Engineer: The target is a DinB family protein from a Gemmatimonadales bacterium: MHPELDHHARLLRYDAWANAEAVSSLGRGTPSAQALRWMGHIVGSELLWISRLTEEPPRLAVWPELDVEAAAARVDELARAWPSYLSGVGAEDLGDGVAYRNSLGEFWTSTVGDILTHVVIHSAYHRGQIAAAVRSAGGEPAYTDFIHAARRDLIE

The starting design is this minibinder: SKKLTLEEFKKAMDSFRARSKENGGGLYTEEELDKAWAEFEEEYEEVKDDVDAARDLFDFMMAYLYGQ

A model of the two together, with the target as the first chain:
């Protein structure tokens, strides 16, 4: 068992937990339209990255029009999809280049390890925007700091 | 300081379209970009006199276009 791979797996479990908390915060009232746009983008972008890693077509648009229930279903789908993907990854694969075209159509190559890191950081960035939008709409945002989850044993 | 204008939004969208076309197409179809532009234009008209809101909308458009 390789510590670097274990660390990526743990961060993606954190990501799944944090996204579930974020989408739950949208369901506690009338969701902010902007918060729902960001939530949809998180799930759409994660599915896009899986499609790039697995060389399969994307399952969802990157800026999908989802209601809260549909967004929650996609969060749950991703909580299963990342462990499934990682079950086929060895530590030696983390340095492998993954070729893709970005939103502008430019060709890029990124390592598997950088992609896994990016997914977690990107989702955290947008969860900050979701929290701000929820608060602005008069709701109570989810508290999804990584260290909070670690201290409370909320990450499996 | 000057407000962001609709022309600045349009220039940014047109720049993205042109660069995407040079690359043989990107993540979005022209139809998707047309729909997105109509929505950005409509939202711009709602916020144009609020400097901060117009900046936030522009930043959202840039994230929409270039984010992936």
């Amino acid at each position: 068992m390789h510590p670097e791979l274990d660390h990526h797996a743990r961060l993606l479990r954190y990501d799944a937990w944090a996204n579930a908390e974020a989408v739950s915060s949208l369901g506690r009232g009338t969701p902010s339209a902007q918060a729902l746009r960001w939530m949809g983008h998180i799930v759409g972008s994660e599915l896009l990255w899986i499609s790039r890693l697995t060389e399969e077509p994307p399952r969802l648009a990157v800026w999908p029009e989802l209601d809260v229930e549909a967004a929650a279903a996609r969060v749950d789908e991703l909580a299963r999809a990342w462990p499934s993907y990682l079950s086929g990854v060895g530590a030696e694969d983390l340095g492998d280049g993954v070729a893709y075209r970005n939103s502008l159509g430019e060709f890029w190559t990124s390592t598997v390890g950088d992609i896994l890191t990016h997914v977690v950081i990107h989702s955290a960035y947008h969860r900050g925007q979701i929290a701000a939008a929820v608060r602005s709409a008069g709701g109570e945002p989810a508290y999804t700091d990584f260290i909070h989850a670690a201290r409370r044993d909320l990450i499996e | 300081s000057k407000k962001l204008t609709l022309e600045e939004f349009k220039k940014a969208m047109d720049s993205f379209r042109a660069r995407s076309k040079e690359n043989g197409g990107g993540l979005y179809t022209e139809e998707e970009l047309d729909k997105a532009w109509a929505e950005f234009e409509e939202e711009y008209e709602e916020v144009k006199d609020d400097v901060d809101a117009a900046r936030d909308l522009f930043d959202f458009m840039m994230a929409y276009l270039y984010g992936q």

Analyst: Every structure and outcome here is computed rather than measured, with each design judged at its predicted interface.

Engineer: In the model, does G26→F + L27→R + Y28→F tighten or loosen the complex?

Analyst: It loosens the modelled complex. Binder L27 packs against target V62 and S103, with a backbone-to-backbone hydrogen bond to S103; arginine keeps only the S103 packing. F28 lacks tyrosine's hydroxyl and loses the hydrogen bond to target W63, while F26 merely grazes target L104. The binder's loop seems less well anchored.

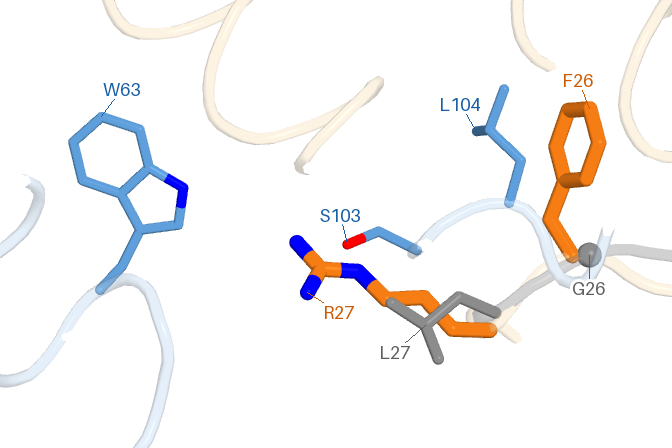
L27→R and G26→F near target W63, S103 and L104, with the old binder overlaid on the new pose, old side chains gray, new ones orange and target residues blue. Here and below, any dashes link polar atoms that lie close in one sampled model; a bond that most other predictions lack is treated as absent in the text.

Engineer: Is N23→M + F60→W + Y66→L predicted to bind worse?

Analyst: No, about equally, though the pose shifts. M23 gives up asparagine's hydrogen bonds to target R101 and L104, and L66 loses touch with L104. W60 still packs against target R37, W38 and W63 and adds a hydrogen bond to R37's backbone, while binder S20 now bonds to L104's backbone. Gains may offset losses, and the starting design remains the running best.

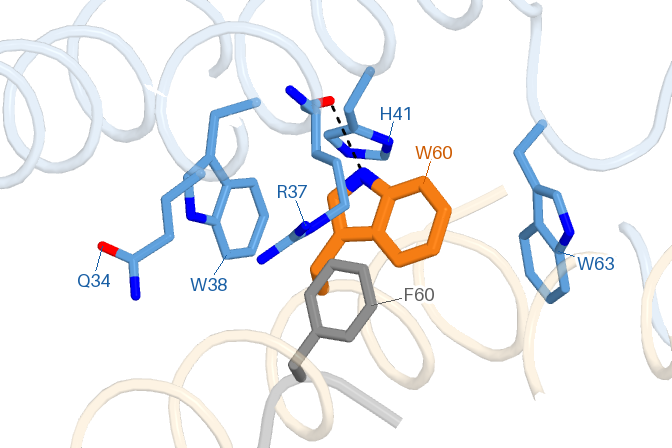
F60→W beside target Q34, R37, W38, H41 and W63.

Engineer: For predicted binding, is F60→L + Y66→I + Q68→S an improvement or a regression?

Analyst: A large regression, with no reliable pose. The substitutions remove the rings resting on target W38, W63 and L104, and shorten the terminal glutamine that hydrogen-bonds to target H41 and H122. Smaller side chains may leave these surfaces unfilled.

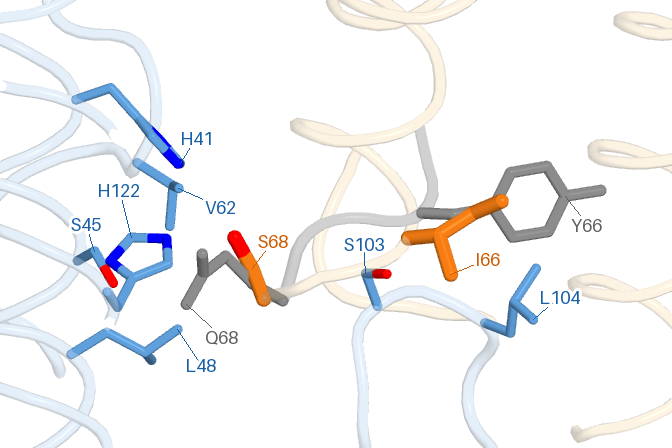
Q68→S and Y66→I with target H41, L48, L104 and H122.

Engineer: What does R19→A + G25→T + L27→N do to the modelled complex?

Analyst: It loosens it greatly, and the binder cannot be placed with confidence. Alanine lacks the reach that lets binder R19 lie against target L104, and asparagine puts a polar group where leucine meets target V62. Threonine may also restrict the backbone at binder G25, which hydrogen-bonds to target R101.

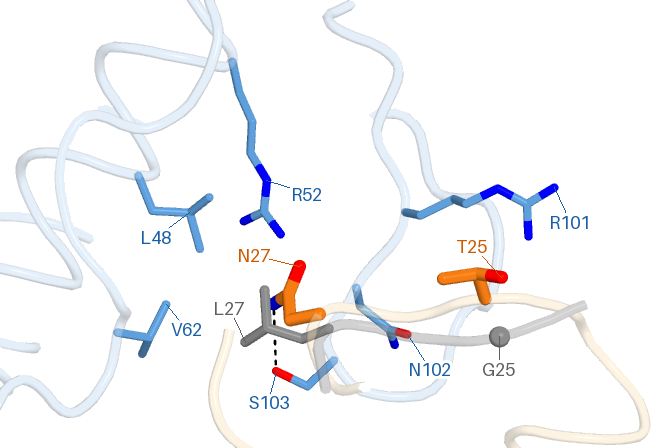
L27→N and G25→T near target V62, R101 and S103.

Engineer: Should we expect G26→K + E43→S + L65→A to bind worse?

Analyst: Yes, far worse, with no dependable pose predicted. Serine cannot reproduce binder E43's salt bridge to target R37, and lysine adds bulk and charge beside target S103 to G105. Binder L65 bonds to S103 through its backbone, so alanine's effect is harder to infer.

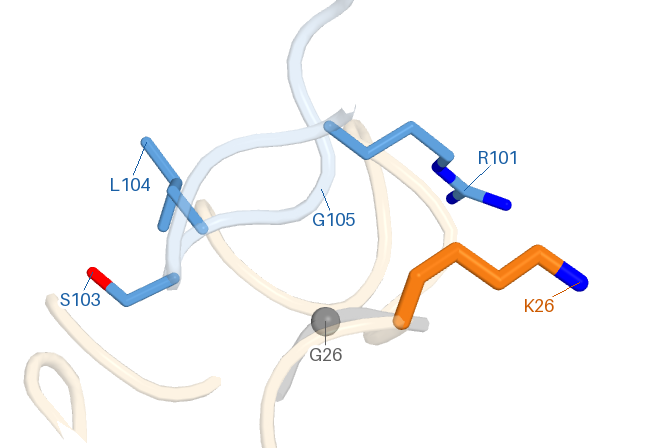
G26→K, overlaid on the earlier pose, beside target R101, S103, L104 and G105.

Engineer: Is S20→D + N23→S + L27→F a predicted gain or loss against the running best?

Analyst: A large loss, and no convincing pose emerges. Aspartate brings charge near the hydrophobic target L104, serine may be too short for binder N23's bond to that residue's backbone, and phenylalanine may crowd leucine's place by target V62 and S103. The causes can't be separated.

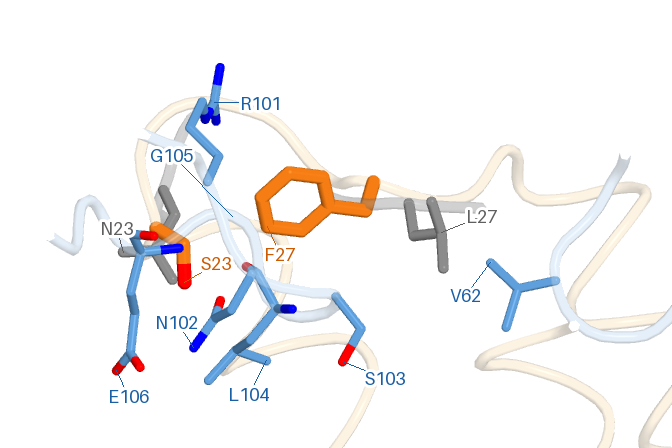
L27→F and N23→S, overlaid on the earlier pose, near target V62 and R101 to E106.

Engineer: Does F16→N + R19→K + N23→D tighten or loosen the predicted complex?

Analyst: It loosens it sharply, leaving the pose uncertain. All three binder positions contact target L104 in the running best. Asparagine removes F16's hydrophobic cover, and aspartate, unlike N23's amide, cannot donate a side-chain hydrogen bond to L104's backbone. Either could matter.

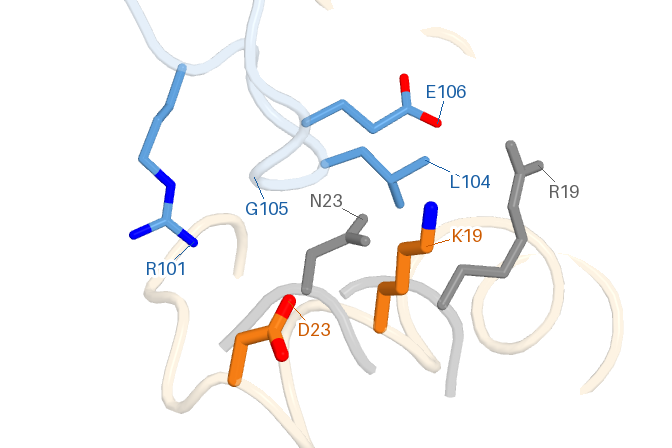
N23→D and R19→K, overlaid on the earlier pose, beside target R101, L104, G105 and E106.

Engineer: Will N23→H + F60→W + Q68→D bind worse in the model?

Analyst: Yes, much worse. H23 trades the hydrogen bond to target L104 for one to E106. D68 forms a salt bridge with target R52 but gives up glutamine's bonds to H41 and H122 and its packing on L48 and V62. W60 already appeared in a candidate that held level, so suspicion falls more on the other substitutions.

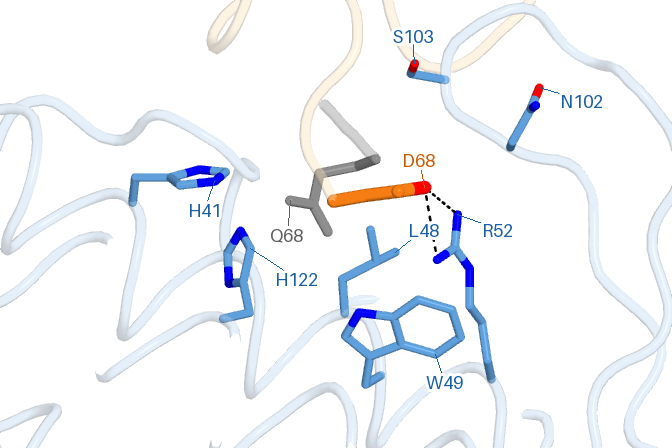
Q68→D among target H41, L48, W49, R52 and H122.

Engineer: Is F16→Y + G25→M + L65→S computed to be an improvement or a regression?

Analyst: A severe regression, without a trustworthy pose. Tyrosine adds a hydroxyl to the ring packed against target S103 and L104. Binder G25 and L65 bond to target R101 and S103 through their backbones, so replacing them might act indirectly, through the binder's shape.

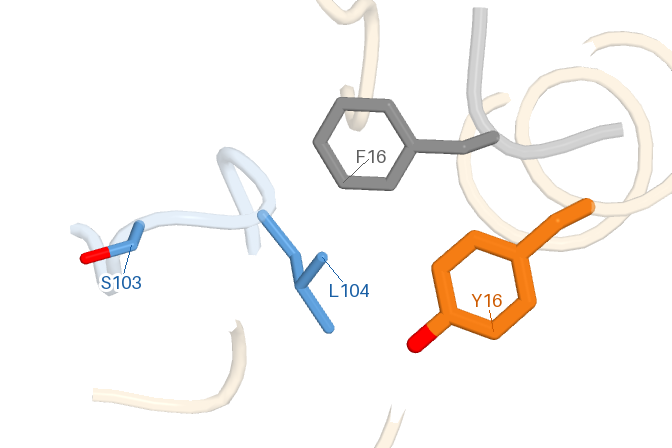
F16→Y beside target S103 and L104.

Engineer: How does the modelled complex respond to F16→V + N23→T + L27→H?

Analyst: It becomes much looser. V16 hardly reaches target L104, which phenylalanine covers. T23 still bonds to L104's backbone but loses target R101, and H27 holds target S103 but loses V62. Thinner hydrophobic packing is a plausible cause.

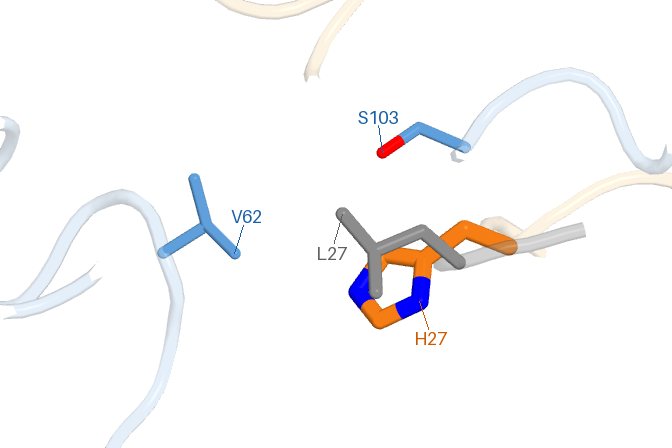
L27→H beside target V62 and S103.

Engineer: Is F60→Y + A63→E + Q68→E expected to bind worse?

Analyst: No, better, and it becomes the running best. Binder A63 only skims the target, whereas E63 packs against target W63 and hydrogen-bonds to H126. E68 keeps glutamine's length and its packing on target H41, L48 and V62, loses the H122 bond, and gains bonds to S45 and S103. Y60 retains target R37 and W63 but loses Q34 and W38. The new polar contacts probably help, though no substitution is tested alone.

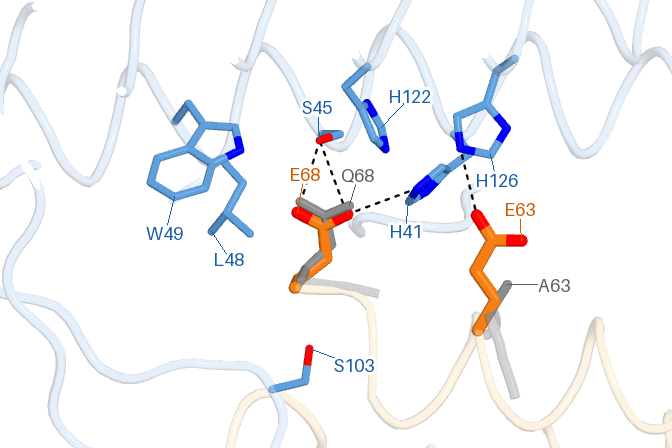
Q68→E and A63→E with target H41, S45, L48, S103 and H126.

Engineer: Against that design, is N23→R + Y60→N + E68→A a predicted step forward or back?

Analyst: A long step back, with no credible pose. Asparagine removes the ring against target R37 and W63, and alanine removes the glutamate reaching target H41 and S45. Arginine may fit poorly at target L104 and G105, so separate parts of the interface could suffer together.

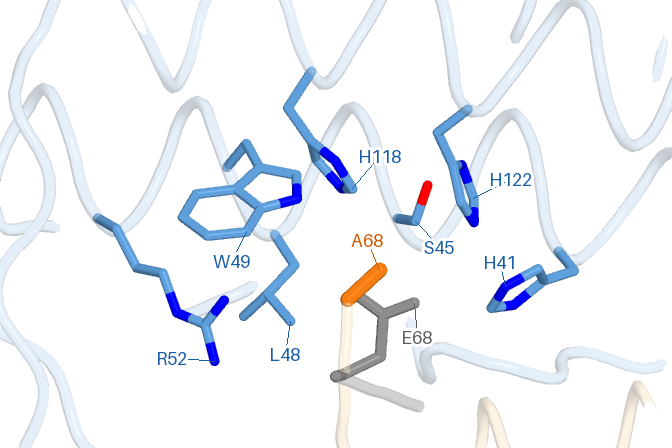
E68→A among target H41, S45, L48 and R52.

Engineer: In the model, does K2→R + E42→A + A54→V tighten or loosen the complex?

Analyst: It tightens the modelled complex and becomes the running best. None of these positions steadily touches the target before or after, so direct contacts don't explain it. Elsewhere, binder Y60 picks up target Q34, and binder E63 exchanges target H126 for hydrogen bonds to W38, Y125 and Q129. Binder E68 leaves target H41 and forms a salt bridge with R52. The substitutions may subtly change how the binder's helices sit.

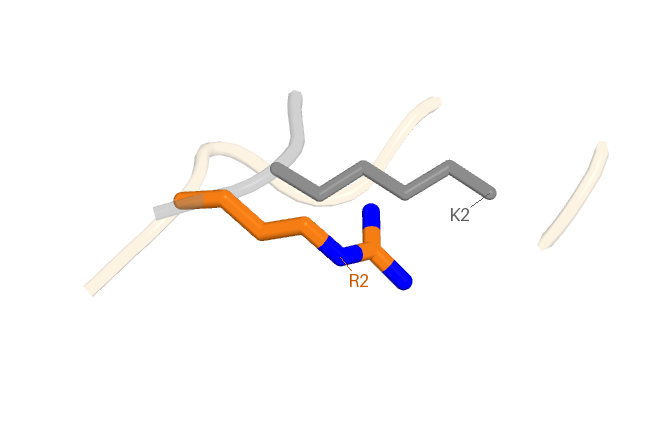
K2→R, with no target residue close enough to be drawn.

Engineer: Is N23→V + Y60→M + E68→I predicted to bind worse?

Analyst: Yes, far worse. V23 keeps only packing on target G105. I68 packs against target L48 and V62 but cannot form the R52 salt bridge. M60 still covers the tyrosine's patch, yet binder E63 loses its bonds to target W38 and Q129. Hydrophobic contact apparently fails to replace the polar network.

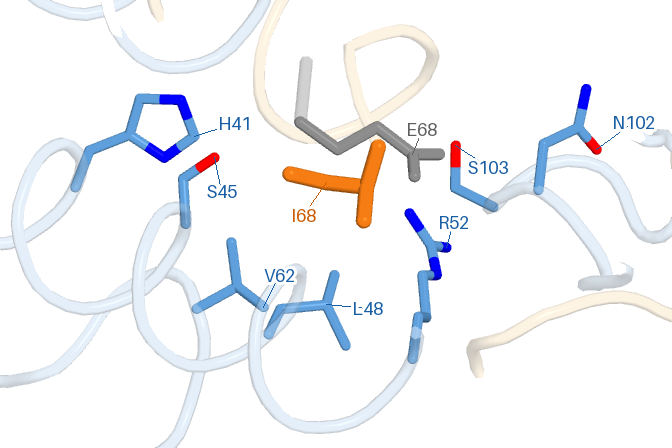
E68→I among target S45, L48, R52, V62 and S103.

Engineer: Does R19→V + L27→K + Y28→F improve or worsen predicted binding?

Analyst: It worsens it greatly. V19 still touches target L104 but loses the salt bridge that R19 makes with target E106 in the running best. K27 loses leucine's packing on target L48 and the backbone bond to S103, echoing arginine there. Binder Y28 only brushes target W63 by now, so F28 seems a less likely cause.

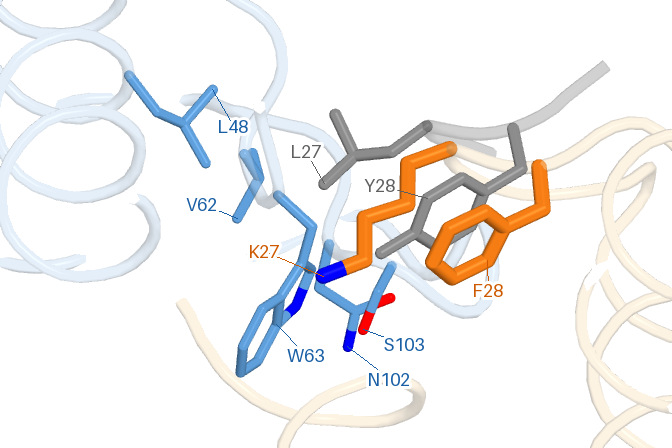
L27→K and Y28→F near target L48, V62, W63 and S103.

Engineer: Is the modelled complex tighter or looser with A42→E + Y60→L + E63→A?

Analyst: Looser. A63 packs against target W38 and W63 but cannot make glutamate's hydrogen bonds to W38, Y125 and Q129, a likely cost. L60 trades target Q34 for W38, and the restored E42 makes no steady contact.

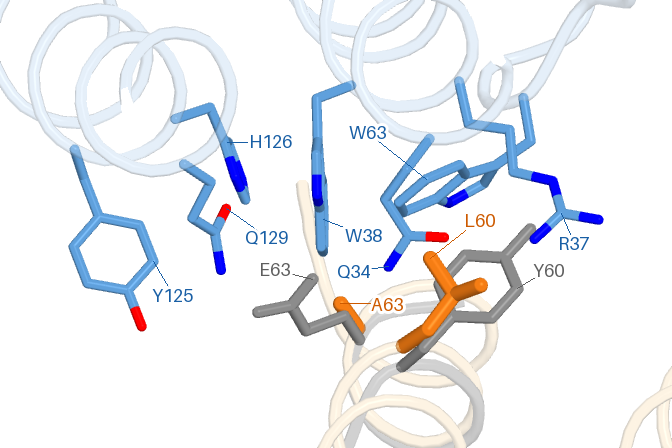
E63→A and Y60→L with target Q34, W38, W63, Y125 and Q129.

Engineer: Should G25→F + Y60→M + L65→N be expected to bind worse?

Analyst: Yes, by a wide margin. F25 only grazes target G105, and N65 loses the backbone bond to target S103, as does the unchanged binder L27. M60 packs against target R37, W38 and W63, but binder E63 again loses its bonds to W38 and Q129. The hold on the target's S103 loop appears weakened.

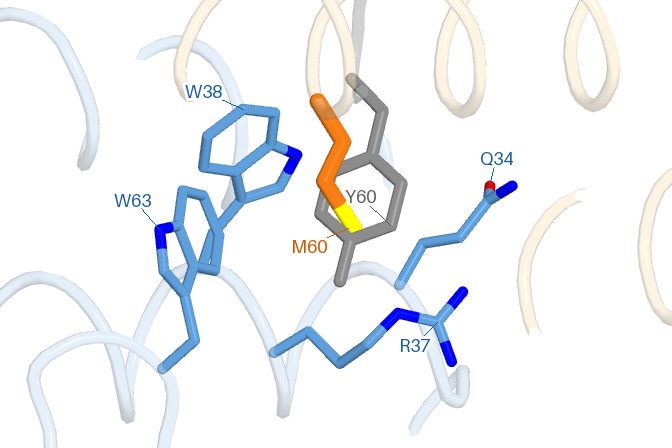
Y60→M beside target Q34, R37, W38 and W63.

Engineer: Which design comes out best overall?

Analyst: The one carrying F60→Y + A63→E + Q68→E and K2→R + E42→A + A54→V. It is predicted to bind far better than the start, with a confidently modelled interface: SRKLTLEEFKKAMDSFRARSKENGGGLYTEEELDKAWAEFEAEYEEVKDDVDAVRDLFDYMMEYLYGE

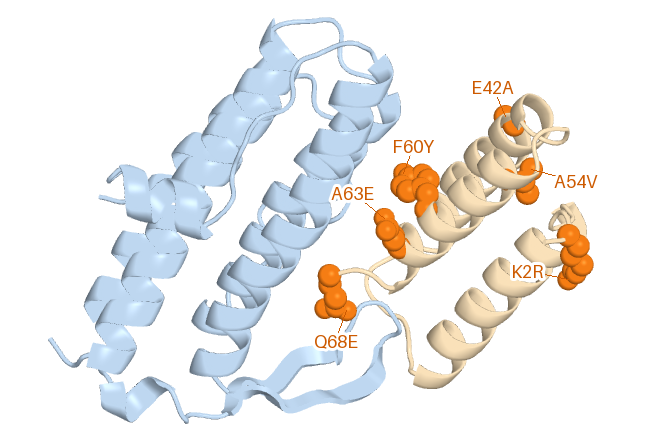
The final complex, with the target pale blue, the binder pale orange and side chains that differ from the start as orange spheres.

Engineer: What does this target want from a binder?

Analyst: Substitutions always came in groups, so preferences at single positions are inferences. Around target S103 and L104, the predictions favor hydrophobic cover from binder F16, L27 and Y66, with backbone hydrogen bonds from L27 and L65. Binder R19 adds packing and a salt bridge to target E106, and N23 adds hydrogen bonds, although one candidate holds level without N23 and Y66.

Against target R37 and W63, they favor an aromatic ring at binder position 60, with binder E43 pairing with R37. They also favor glutamate at 63, reaching target W38, Y125 and Q129, and at 68, beside target R52.

They disfavor replacing binder G25, G26, L27 or L65, shrinking F16 or R19, losing the ring at 60, or putting a short or hydrophobic side chain at 68. Even aspartate there, despite its salt bridge, belongs to a candidate predicted to bind far worse.